The target was a BetI-type transcriptional repressor C-terminal domain-containing protein from Williamsia.

Target sequence: MEHDLDEARGVAASDLIGTVRRIAESAPTRVVCRYNYRSLNYRELDAAIELMVPVTRSQQMDDRAAVVAAVFAGMPALSTERDPATVASVVDGTFARIMQDLAELEIAAAATPVRTMRTSEIDLRGIASRLAGA

Starting minibinder sequence: PNFPKIKQIEKDFAKALKNAQKLYERLGKKTSSPKKHDELELQGIHRLASITVYYLKLIREAEAES

A model of the two together, with the target as the first chain:
Amino acid sequence: MEHDLDEARGVAASDLIGTVRRIAESAPTRVVCRYNYRSLNYRELDAAIELMVPVTRSQQMDDRAAVVAAVFAGMPALSTERDPATVASVVDGTFARIMQDLAELEIAAAATPVRTMRTSEIDLRGIASRLAGA
Amino acid sequence: PNFPKIKQIEKDFAKALKNAQKLYERLGKKTSSPKKHDELELQGIHRLASITVYYLKLIREAEAES
């Protein structure tokens, strides 16, 4: 049912949590969600996802649900919103922004095809994160 | 840290999550409207997030007690 997303995005389209983490490593202060003059950036969203993943997985929920829960946890002002359509719009806008930022990241990666690039720095960052126990 | 209090809070947290799961499953049993189903799903996820934030705050406060 979601075959077009896989074709358009390749490897990263099926790893939503990994996508947020990569953007947060690259652009931690970039805003991913806005509501009522408040903002949530990728560092905050990534931290909230770490918090919510064990909870949503214990409830047999998927990674999308974990990200939605993380938006609610990181944007507590949303709990005062009375209009369900507005809440849905904020959530949809967050996912649209994540997809937009993923596309920008993928375009930047594709723009460096012929020269030797510093891909080893990315690997070292991943290794350091695992060793730090984050 | 107040370890007996932390243990009690963890038990209450687990109970709250189980109750929220039962409510979420019951709501998922169906409305005829896809739009209303999506709204109820978001409400269920919101409850999980609220429960989690609340109980983790209590745990952190209990960890700060000597």

All structures and binding changes described here were predicted by computation, and none was observed in an experiment.

## Round 1: His46 to Ala, Leu56 to Met

Both substitutions fell in the binder's second helix, where His46 rested against the target's Phe72 and Ser79, and Leu56 against its Leu51. Once they were made, the binder was predicted to hold the target more tightly, and this variant became the incumbent.

Ala46 kept only the Phe72 contact, and Met56 stayed on Leu51. Binder Ala49 gained target Phe72 and Ala73, while binder Ile45 lost Phe72. Removing the histidine ring may have let the helix settle closer, but neither substitution was tested alone.

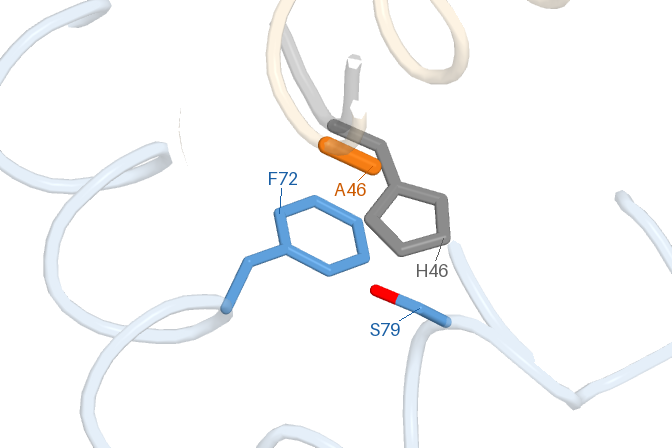
His46 to Ala on the binder, with the old side chain in gray, the new one in orange, and target Phe72 and Ser79 in blue. Only one of the repeated predictions is pictured each time, with dashes for its possible hydrogen bonds; the text goes by what most predictions agree on, which may be fewer bonds.

## Round 2: Gly44 to Phe

Gly44, in the binder's second helix, had no stable contact with the target. If it became Phe, the prediction went, the binder would bind better. The substitution joined the previous two in the incumbent.

The new ring lay against target Gln59 and Met61. Binder Glu41 also picked up Met61, and binder Leu48 traded Met61 for target Val55. Phe probably helped by covering the nonpolar methionine side chain, and replacing a flexible glycine may also have steadied the helix.

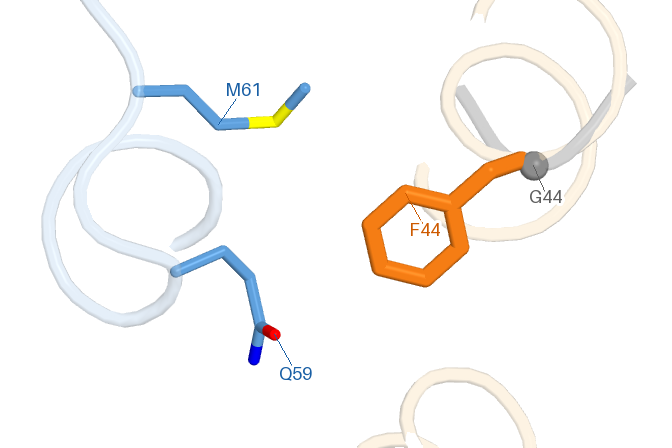
Gly44 to Phe, with target Gln59 and Met61.

## Round 3: Leu48 to Phe, Ala49 to Met

In the middle of the second helix, Leu48 touched target Val55 and Gln59, while Ala49 nestled among target Met52, Ala69, Phe72 and Ala73. With both enlarged, predicted binding was far down on the incumbent, which stayed in place.

The variant could not be placed reliably on the target. Crowding around the closely surrounded position 49 was a plausible cause, though Phe48 could have contributed.

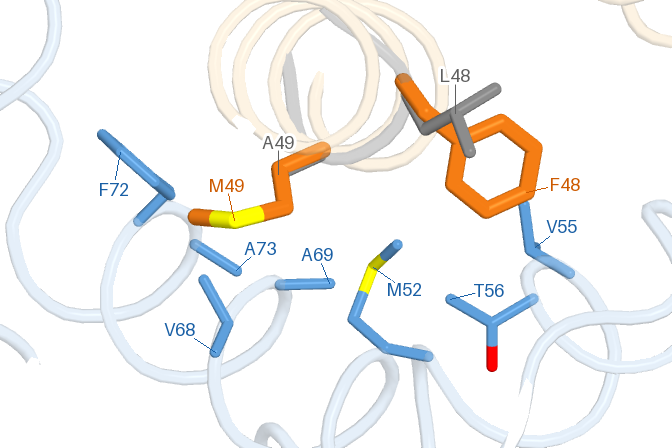
Leu48 to Phe and Ala49 to Met, overlaid on the incumbent's pose near target Met52, Val55, Ala69, Phe72 and Ala73.

## Round 4: Ala49 to Val

Here only binder Ala49 changed, at its site among target Met52, Ala69, Phe72 and Ala73. In the modelled complex, the variant bound less favorably than the incumbent and was dropped.

The binder sat differently, with Val49 against target Ala65, Val68, Ala69 and Phe72. This suggested that even a small branched side chain did not fit where the alanine methyl had been.

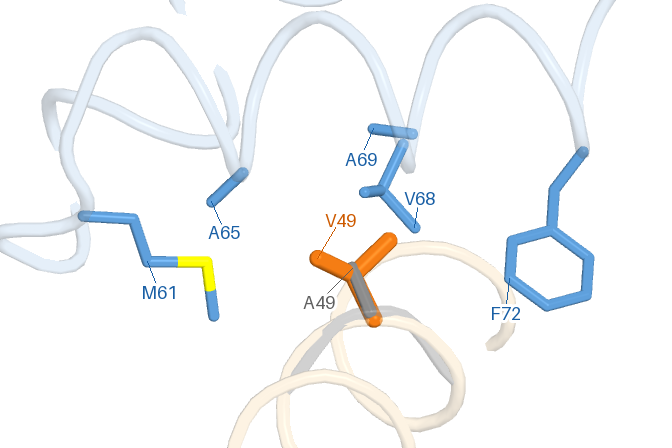
Ala49 to Val, with the incumbent overlaid on the new pose near target Ala65, Val68, Ala69 and Phe72.

## Round 5: Leu17 to Val

Leu17 reached from the binder's first helix to target Val55. With Val in its place, the binder was expected to bind about as before, and the incumbent kept Leu.

Val17 only grazed target Gln59, and binder Leu48 lost its contact with that residue. The packing given up here apparently mattered little.

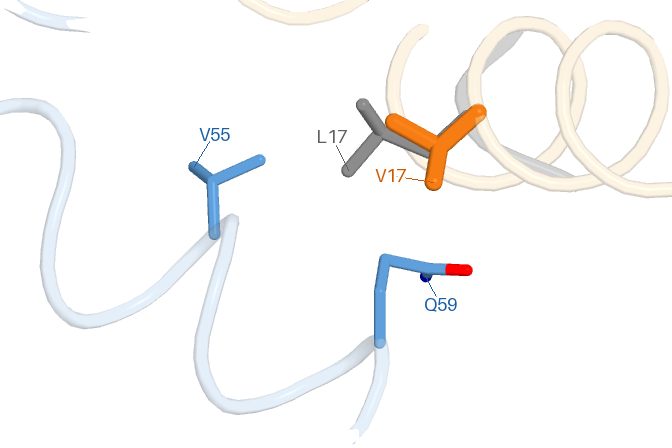
Leu17 to Val, with target Val55 and Gln59.

## Round 6: Ile45 to Val, Leu48 to Ala

On the second helix, Ile45 lay against target Met61, Ala65, Val68 and Ala69, and Leu48 against target Val55 and Gln59. If both were shortened, the calculation indicated, binding would be far worse, so neither change was kept.

Val45 no longer reached Ala65, and Ala48 merely brushed target Met52 and Val55. Lost hydrophobic packing was the likely cost, though each position's share was unknown.

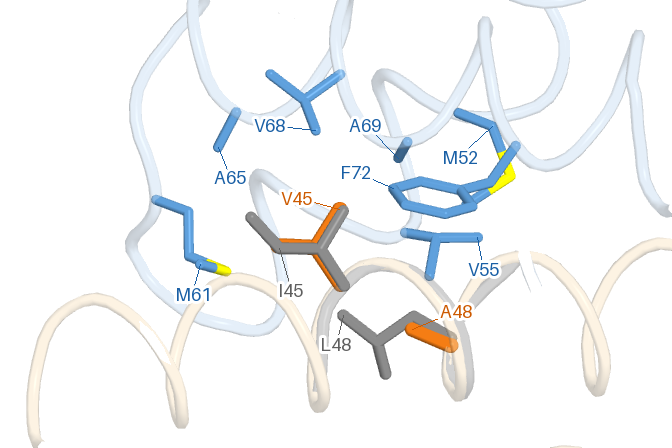
Ile45 to Val and Leu48 to Ala, with target Met52, Val55, Met61, Ala65, Val68 and Ala69.

## Round 7: Leu17 to Pro, Leu42 to Phe

Binder Leu17 touched target Val55, while Leu42, in the second helix, skimmed target Val68, Phe72 and Val87. The computed result for this pair: binding down relative to the incumbent, which was retained.

Neither new residue held a lasting contact, and the binder shifted. Its Glu41, Phe44 and Ile45 lost target Met61, Gln59 and Ala65, respectively. Proline may have distorted the first helix, but its effect could not be separated from that of Phe42.

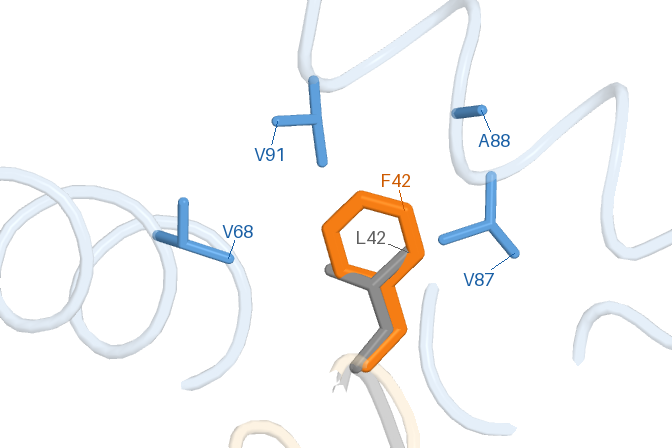
Leu42 to Phe, with target Val68, Val87, Ala88 and Val91.

## Round 8: Ile45 to Leu

This substitution moved a branch in the binder side chain that met target Met61, Ala65, Val68 and Ala69. In simulation, the variant bound far less favorably than the incumbent and was set aside.

The binder took up another position, with Leu45 on target Ala88. Since the two residues are isomers, shape probably counted here beyond simple hydrophobicity.

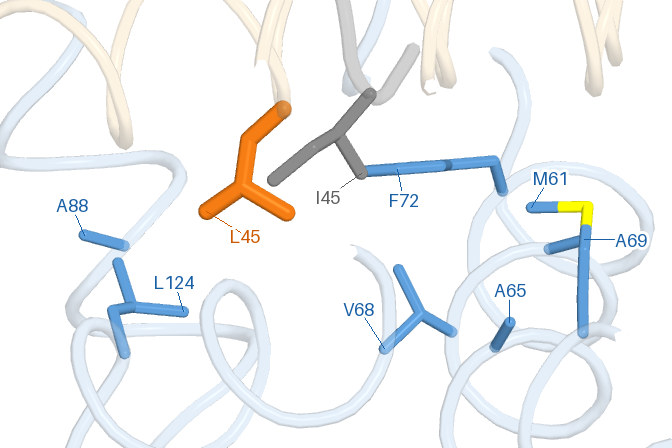
Ile45 to Leu, with target Met61, Ala65, Val68, Ala69 and Ala88.

## Round 9: Phe44 to Met, Ala49 to Tyr

Binder Phe44 covered target Gln59 and Met61, and binder Ala49 faced target Met52, Ala69, Phe72 and Ala73. Once both were replaced, the modelled binder held on far more loosely, and the incumbent stood.

Met44 found no stable partner, and Tyr49 lay on target Phe72, Ala73 and Ser79. Binder Leu42 gained target Val87 and Ala88, and binder Ile45 gained Phe72, but the binder's Glu41, Val53 and Met56 lost their contacts. Tyrosine may have levered part of the helix away, compounding the loss of the ring at 44.

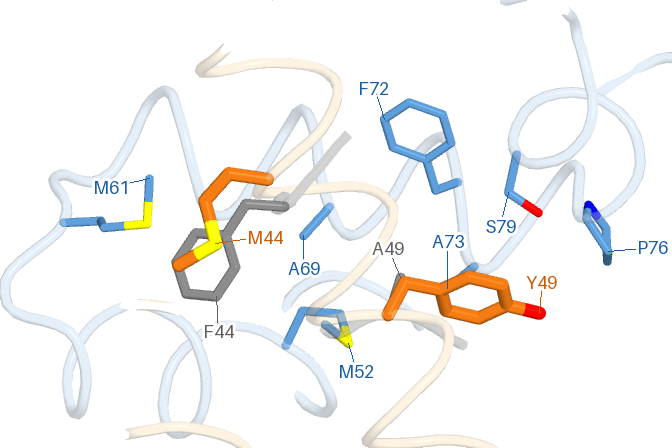
Phe44 to Met and Ala49 to Tyr, with target Met52, Met61, Phe72, Ala73 and Ser79.

## Round 10: Ile45 to Trp

A large aromatic replaced the binder isoleucine that touched target Met61, Ala65, Val68 and Ala69. If this swap was made, the binder was predicted to bind about equally well. Ile stayed in the incumbent.

Trp45 met target Met52, Phe72 and Ala73 in a different binding arrangement. The new hydrophobic packing may have compensated for the old, so this was no evidence that Trp fitted the original site.

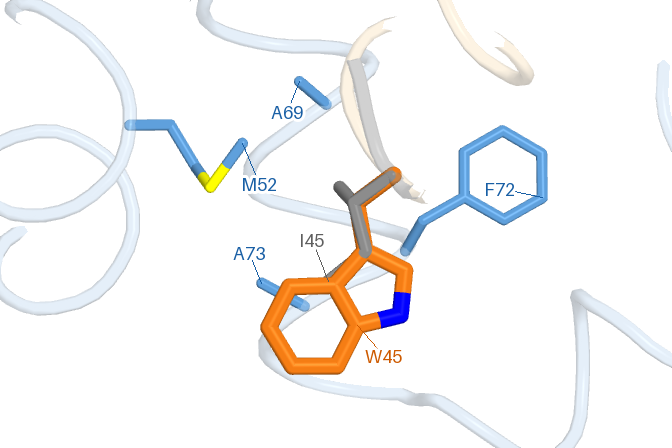
Ile45 to Trp, with the incumbent overlaid on the new pose near target Met52, Ala69, Phe72 and Ala73.

## Round 11: Phe44 to Glu, Leu48 to Ile

Binder Phe44 and Leu48 shared target Gln59 and also touched target Met61 and Val55, respectively. With these two substitutions, computed binding was sharply down against the incumbent, and both were discarded.

No dependable model of the complex emerged. A carboxylate would be a poor cover for methionine, and isoleucine suits a helix less well than leucine, so either could have hurt.

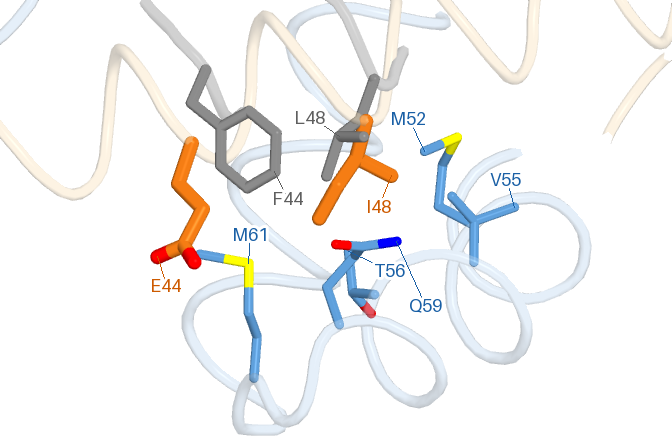
Phe44 to Glu and Leu48 to Ile, overlaid on the incumbent's pose near target Val55, Gln59 and Met61.

## Round 12: Glu10 to Lys, Ser50 to Thr

Neither Glu10, in the binder's first helix, nor Ser50, in its second, made sustained contact with the target. In the simulated complex, the variant bound much less favorably than the incumbent and was not kept.

Its placement was uncertain, and the contacts did not explain the loss. An effect on the binder's own fold or charge was one possibility.

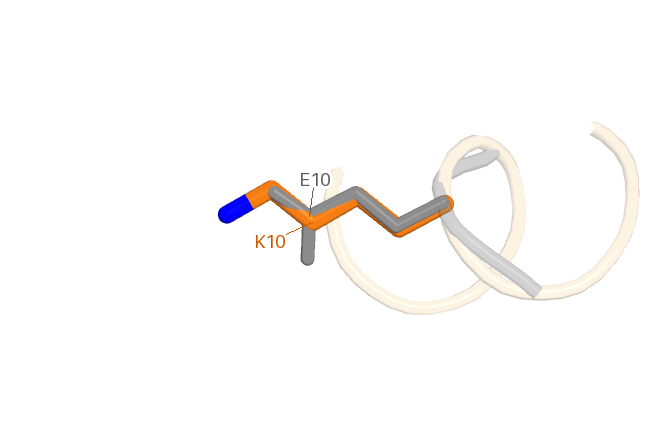
Glu10 to Lys, overlaid on the incumbent's pose, with no target residue close enough to draw.

## Round 13: Ala46 to Phe, Ala49 to Ile

Both binder alanines touched target Phe72, and Ala49 also met target Met52, Ala69 and Ala73. Once the larger residues were in, predicted binding was far weaker, and the incumbent kept its alanines.

There was no trustworthy bound arrangement to inspect. Added bulk probably blocked the helix's close approach to Phe72, in line with the earlier substitutions at 49.

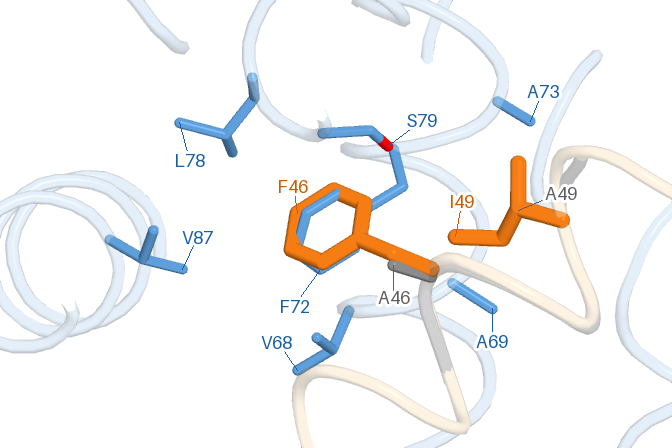
Ala46 to Phe and Ala49 to Ile, overlaid on the incumbent's pose near target Ala69, Phe72, Ala73 and Ser79.

## Round 14: Lys18 to Glu

Lys18, on the binder's first helix, had no regular partner on the target. If its charge was reversed, the binder was expected to bind about as well, which left the incumbent unchanged.

Glu18 made no stable contact either, although the binder was positioned differently. The charge at this position seemed to matter little.

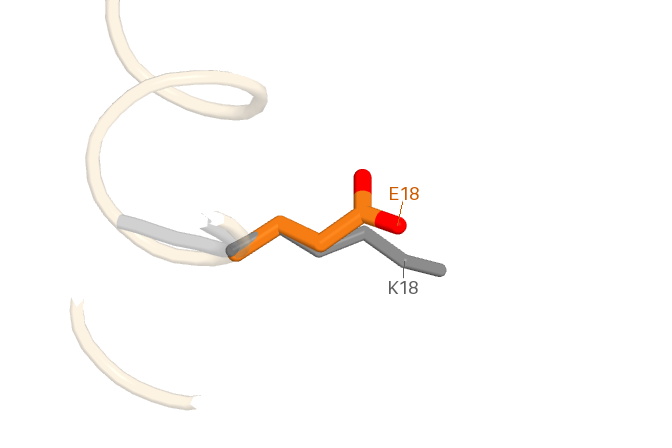
Lys18 to Glu, with the incumbent overlaid on the new pose and no target residue near enough to show.

## Round 15: Leu17 to Phe, Phe44 to Leu

Binder Leu17 sat on target Val55, and binder Phe44 on target Gln59 and Met61. The prediction for exchanging them: binding far below that of the incumbent, which stayed.

Phe17 reached both Val55 and Gln59, and binder Gln21 gained a hydrogen bond to Gln59. However, Leu44 kept only Met61, binder Glu41 lost Met61, and binder Leu48 lost Val55. Gains on the first helix apparently could not offset poorer packing on the second, though neither substitution was isolated.

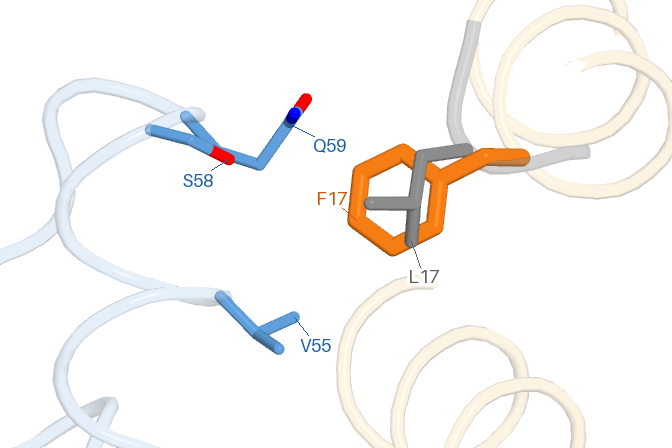
Leu17 to Phe, with target Val55, Ser58 and Gln59.

## Round 16: Ala49 to Phe, Arg60 to Leu

Binder Ala49 was tucked against target Met52, Ala69, Phe72 and Ala73, while Arg60, late in the second helix, just brushed target Leu51. Modelled with the target, this variant bound far less favorably than the incumbent and was rejected.

Its position on the target could not be established. A ring at 49 probably overfilled the space, although a cost from Leu60 could not be excluded.

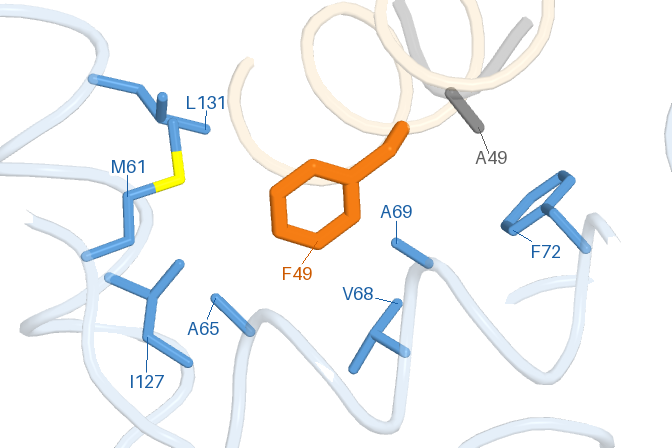
Ala49 to Phe, with target Met61, Ala65, Val68, Ala69 and Phe72.

## Round 17: Phe44 to Pro

Proline replaced the binder ring that lay on target Gln59 and Met61. Once it was introduced, the binder was predicted to bind much more loosely, so Phe remained.

The binder docked differently, and Pro44 had no persistent contact. The substitution likely cost both the ring's packing and a backbone hydrogen bond within the helix.

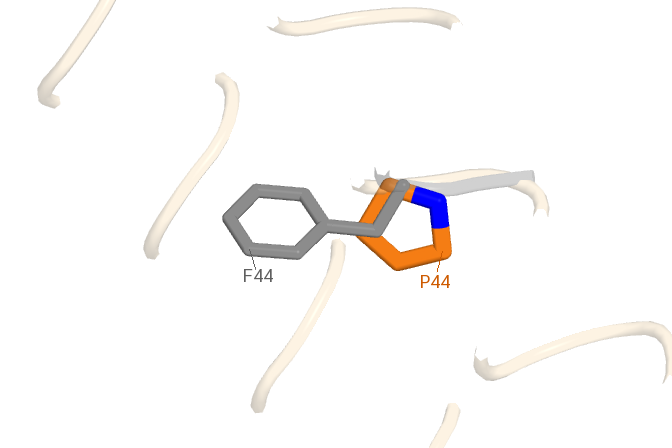
Phe44 to Pro, with the incumbent overlaid on the new pose and no target residue close enough to draw.

## Round 18: Leu42 to Pro, Ala49 to Val

Binder Leu42 lightly touched target Val68, Phe72 and Val87, and binder Ala49 sat against target Met52, Ala69, Phe72 and Ala73. If both were substituted, predicted binding would be far worse, and the incumbent was kept.

No reliable placement was found. Val49 alone had carried a smaller penalty in round 4, so proline probably added to the damage by disturbing the second helix.

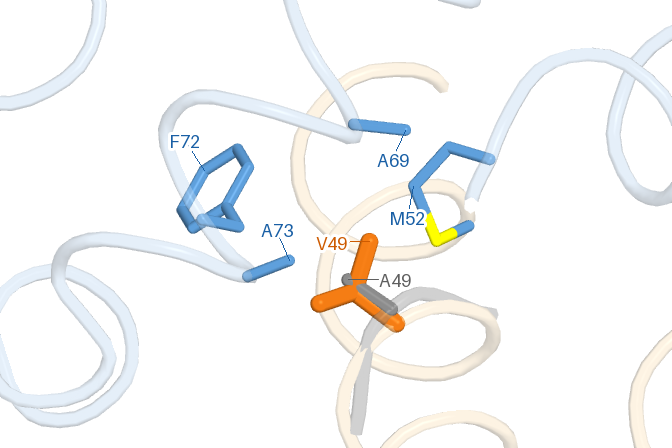
Ala49 to Val, overlaid on the incumbent's pose near target Met52, Ala69, Phe72 and Ala73.

## Round 19: Phe44 to Lys

A flexible, positively charged side chain replaced the binder ring on target Gln59 and Met61. With Lys44, computed binding was steeply down from the incumbent, and the variant was dropped.

Lys44 made no lasting contact, and the binder lay differently on the target. As with the other replacements of Phe44, losing a broad, flat nonpolar surface was a plausible cause.

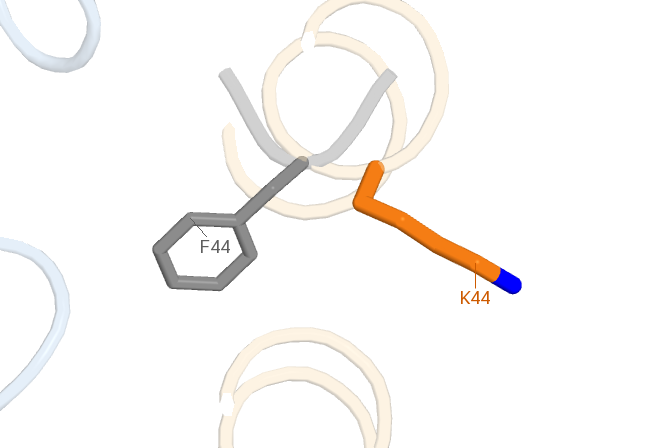
Phe44 to Lys, with the incumbent overlaid on the new pose and no target residue near enough to show.

## What the predictions favored

The best design overall was the round 2 variant, carrying His46 to Ala, Leu56 to Met and Gly44 to Phe. It was predicted to bind far better than the start, and its interface was modelled with confidence.

Final sequence: PNFPKIKQIEKDFAKALKNAQKLYERLGKKTSSPKKHDELELQFIARLASITVYYMKLIREAEAES

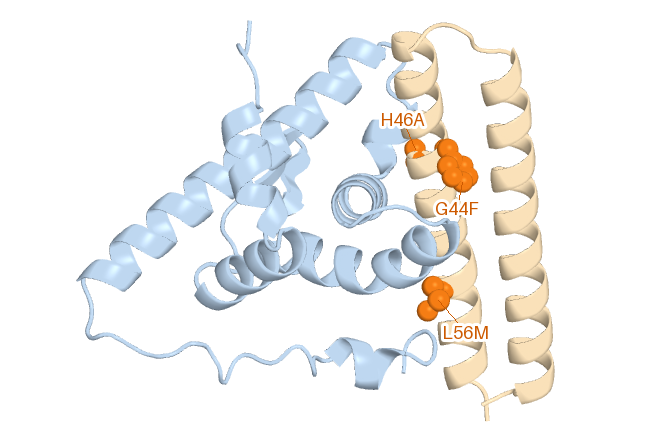
The whole final complex, with the target in pale blue, the binder in pale orange, and side chains that differ from the start as orange spheres.

The predictions favored a largely hydrophobic face on the binder's second helix, with large and small side chains in particular places. Position 44 did best with Phe over target Gln59 and Met61. Position 45 suited Ile against target Met61, Ala65, Val68 and Ala69, and Trp matched it only in another arrangement. Position 49 called for the small Ala beside target Met52, Ala69, Phe72 and Ala73.

Binder Ala46 on target Phe72, Leu48 on target Val55 and Gln59, and Met56 on target Leu51 were also favored, though these positions were only changed as parts of pairs. Binder Thr52 and Val53 filled out this face, and binder Gln21, Glu39 and Glu41 added contacts, but none of these was varied. The first helix tolerated Val17 or Glu18.

By these predictions, a binder for this target should avoid anything larger than Ala at 49, Leu at 45, shortening 45 and 48 together, giving up the ring at 44, and proline within either helix.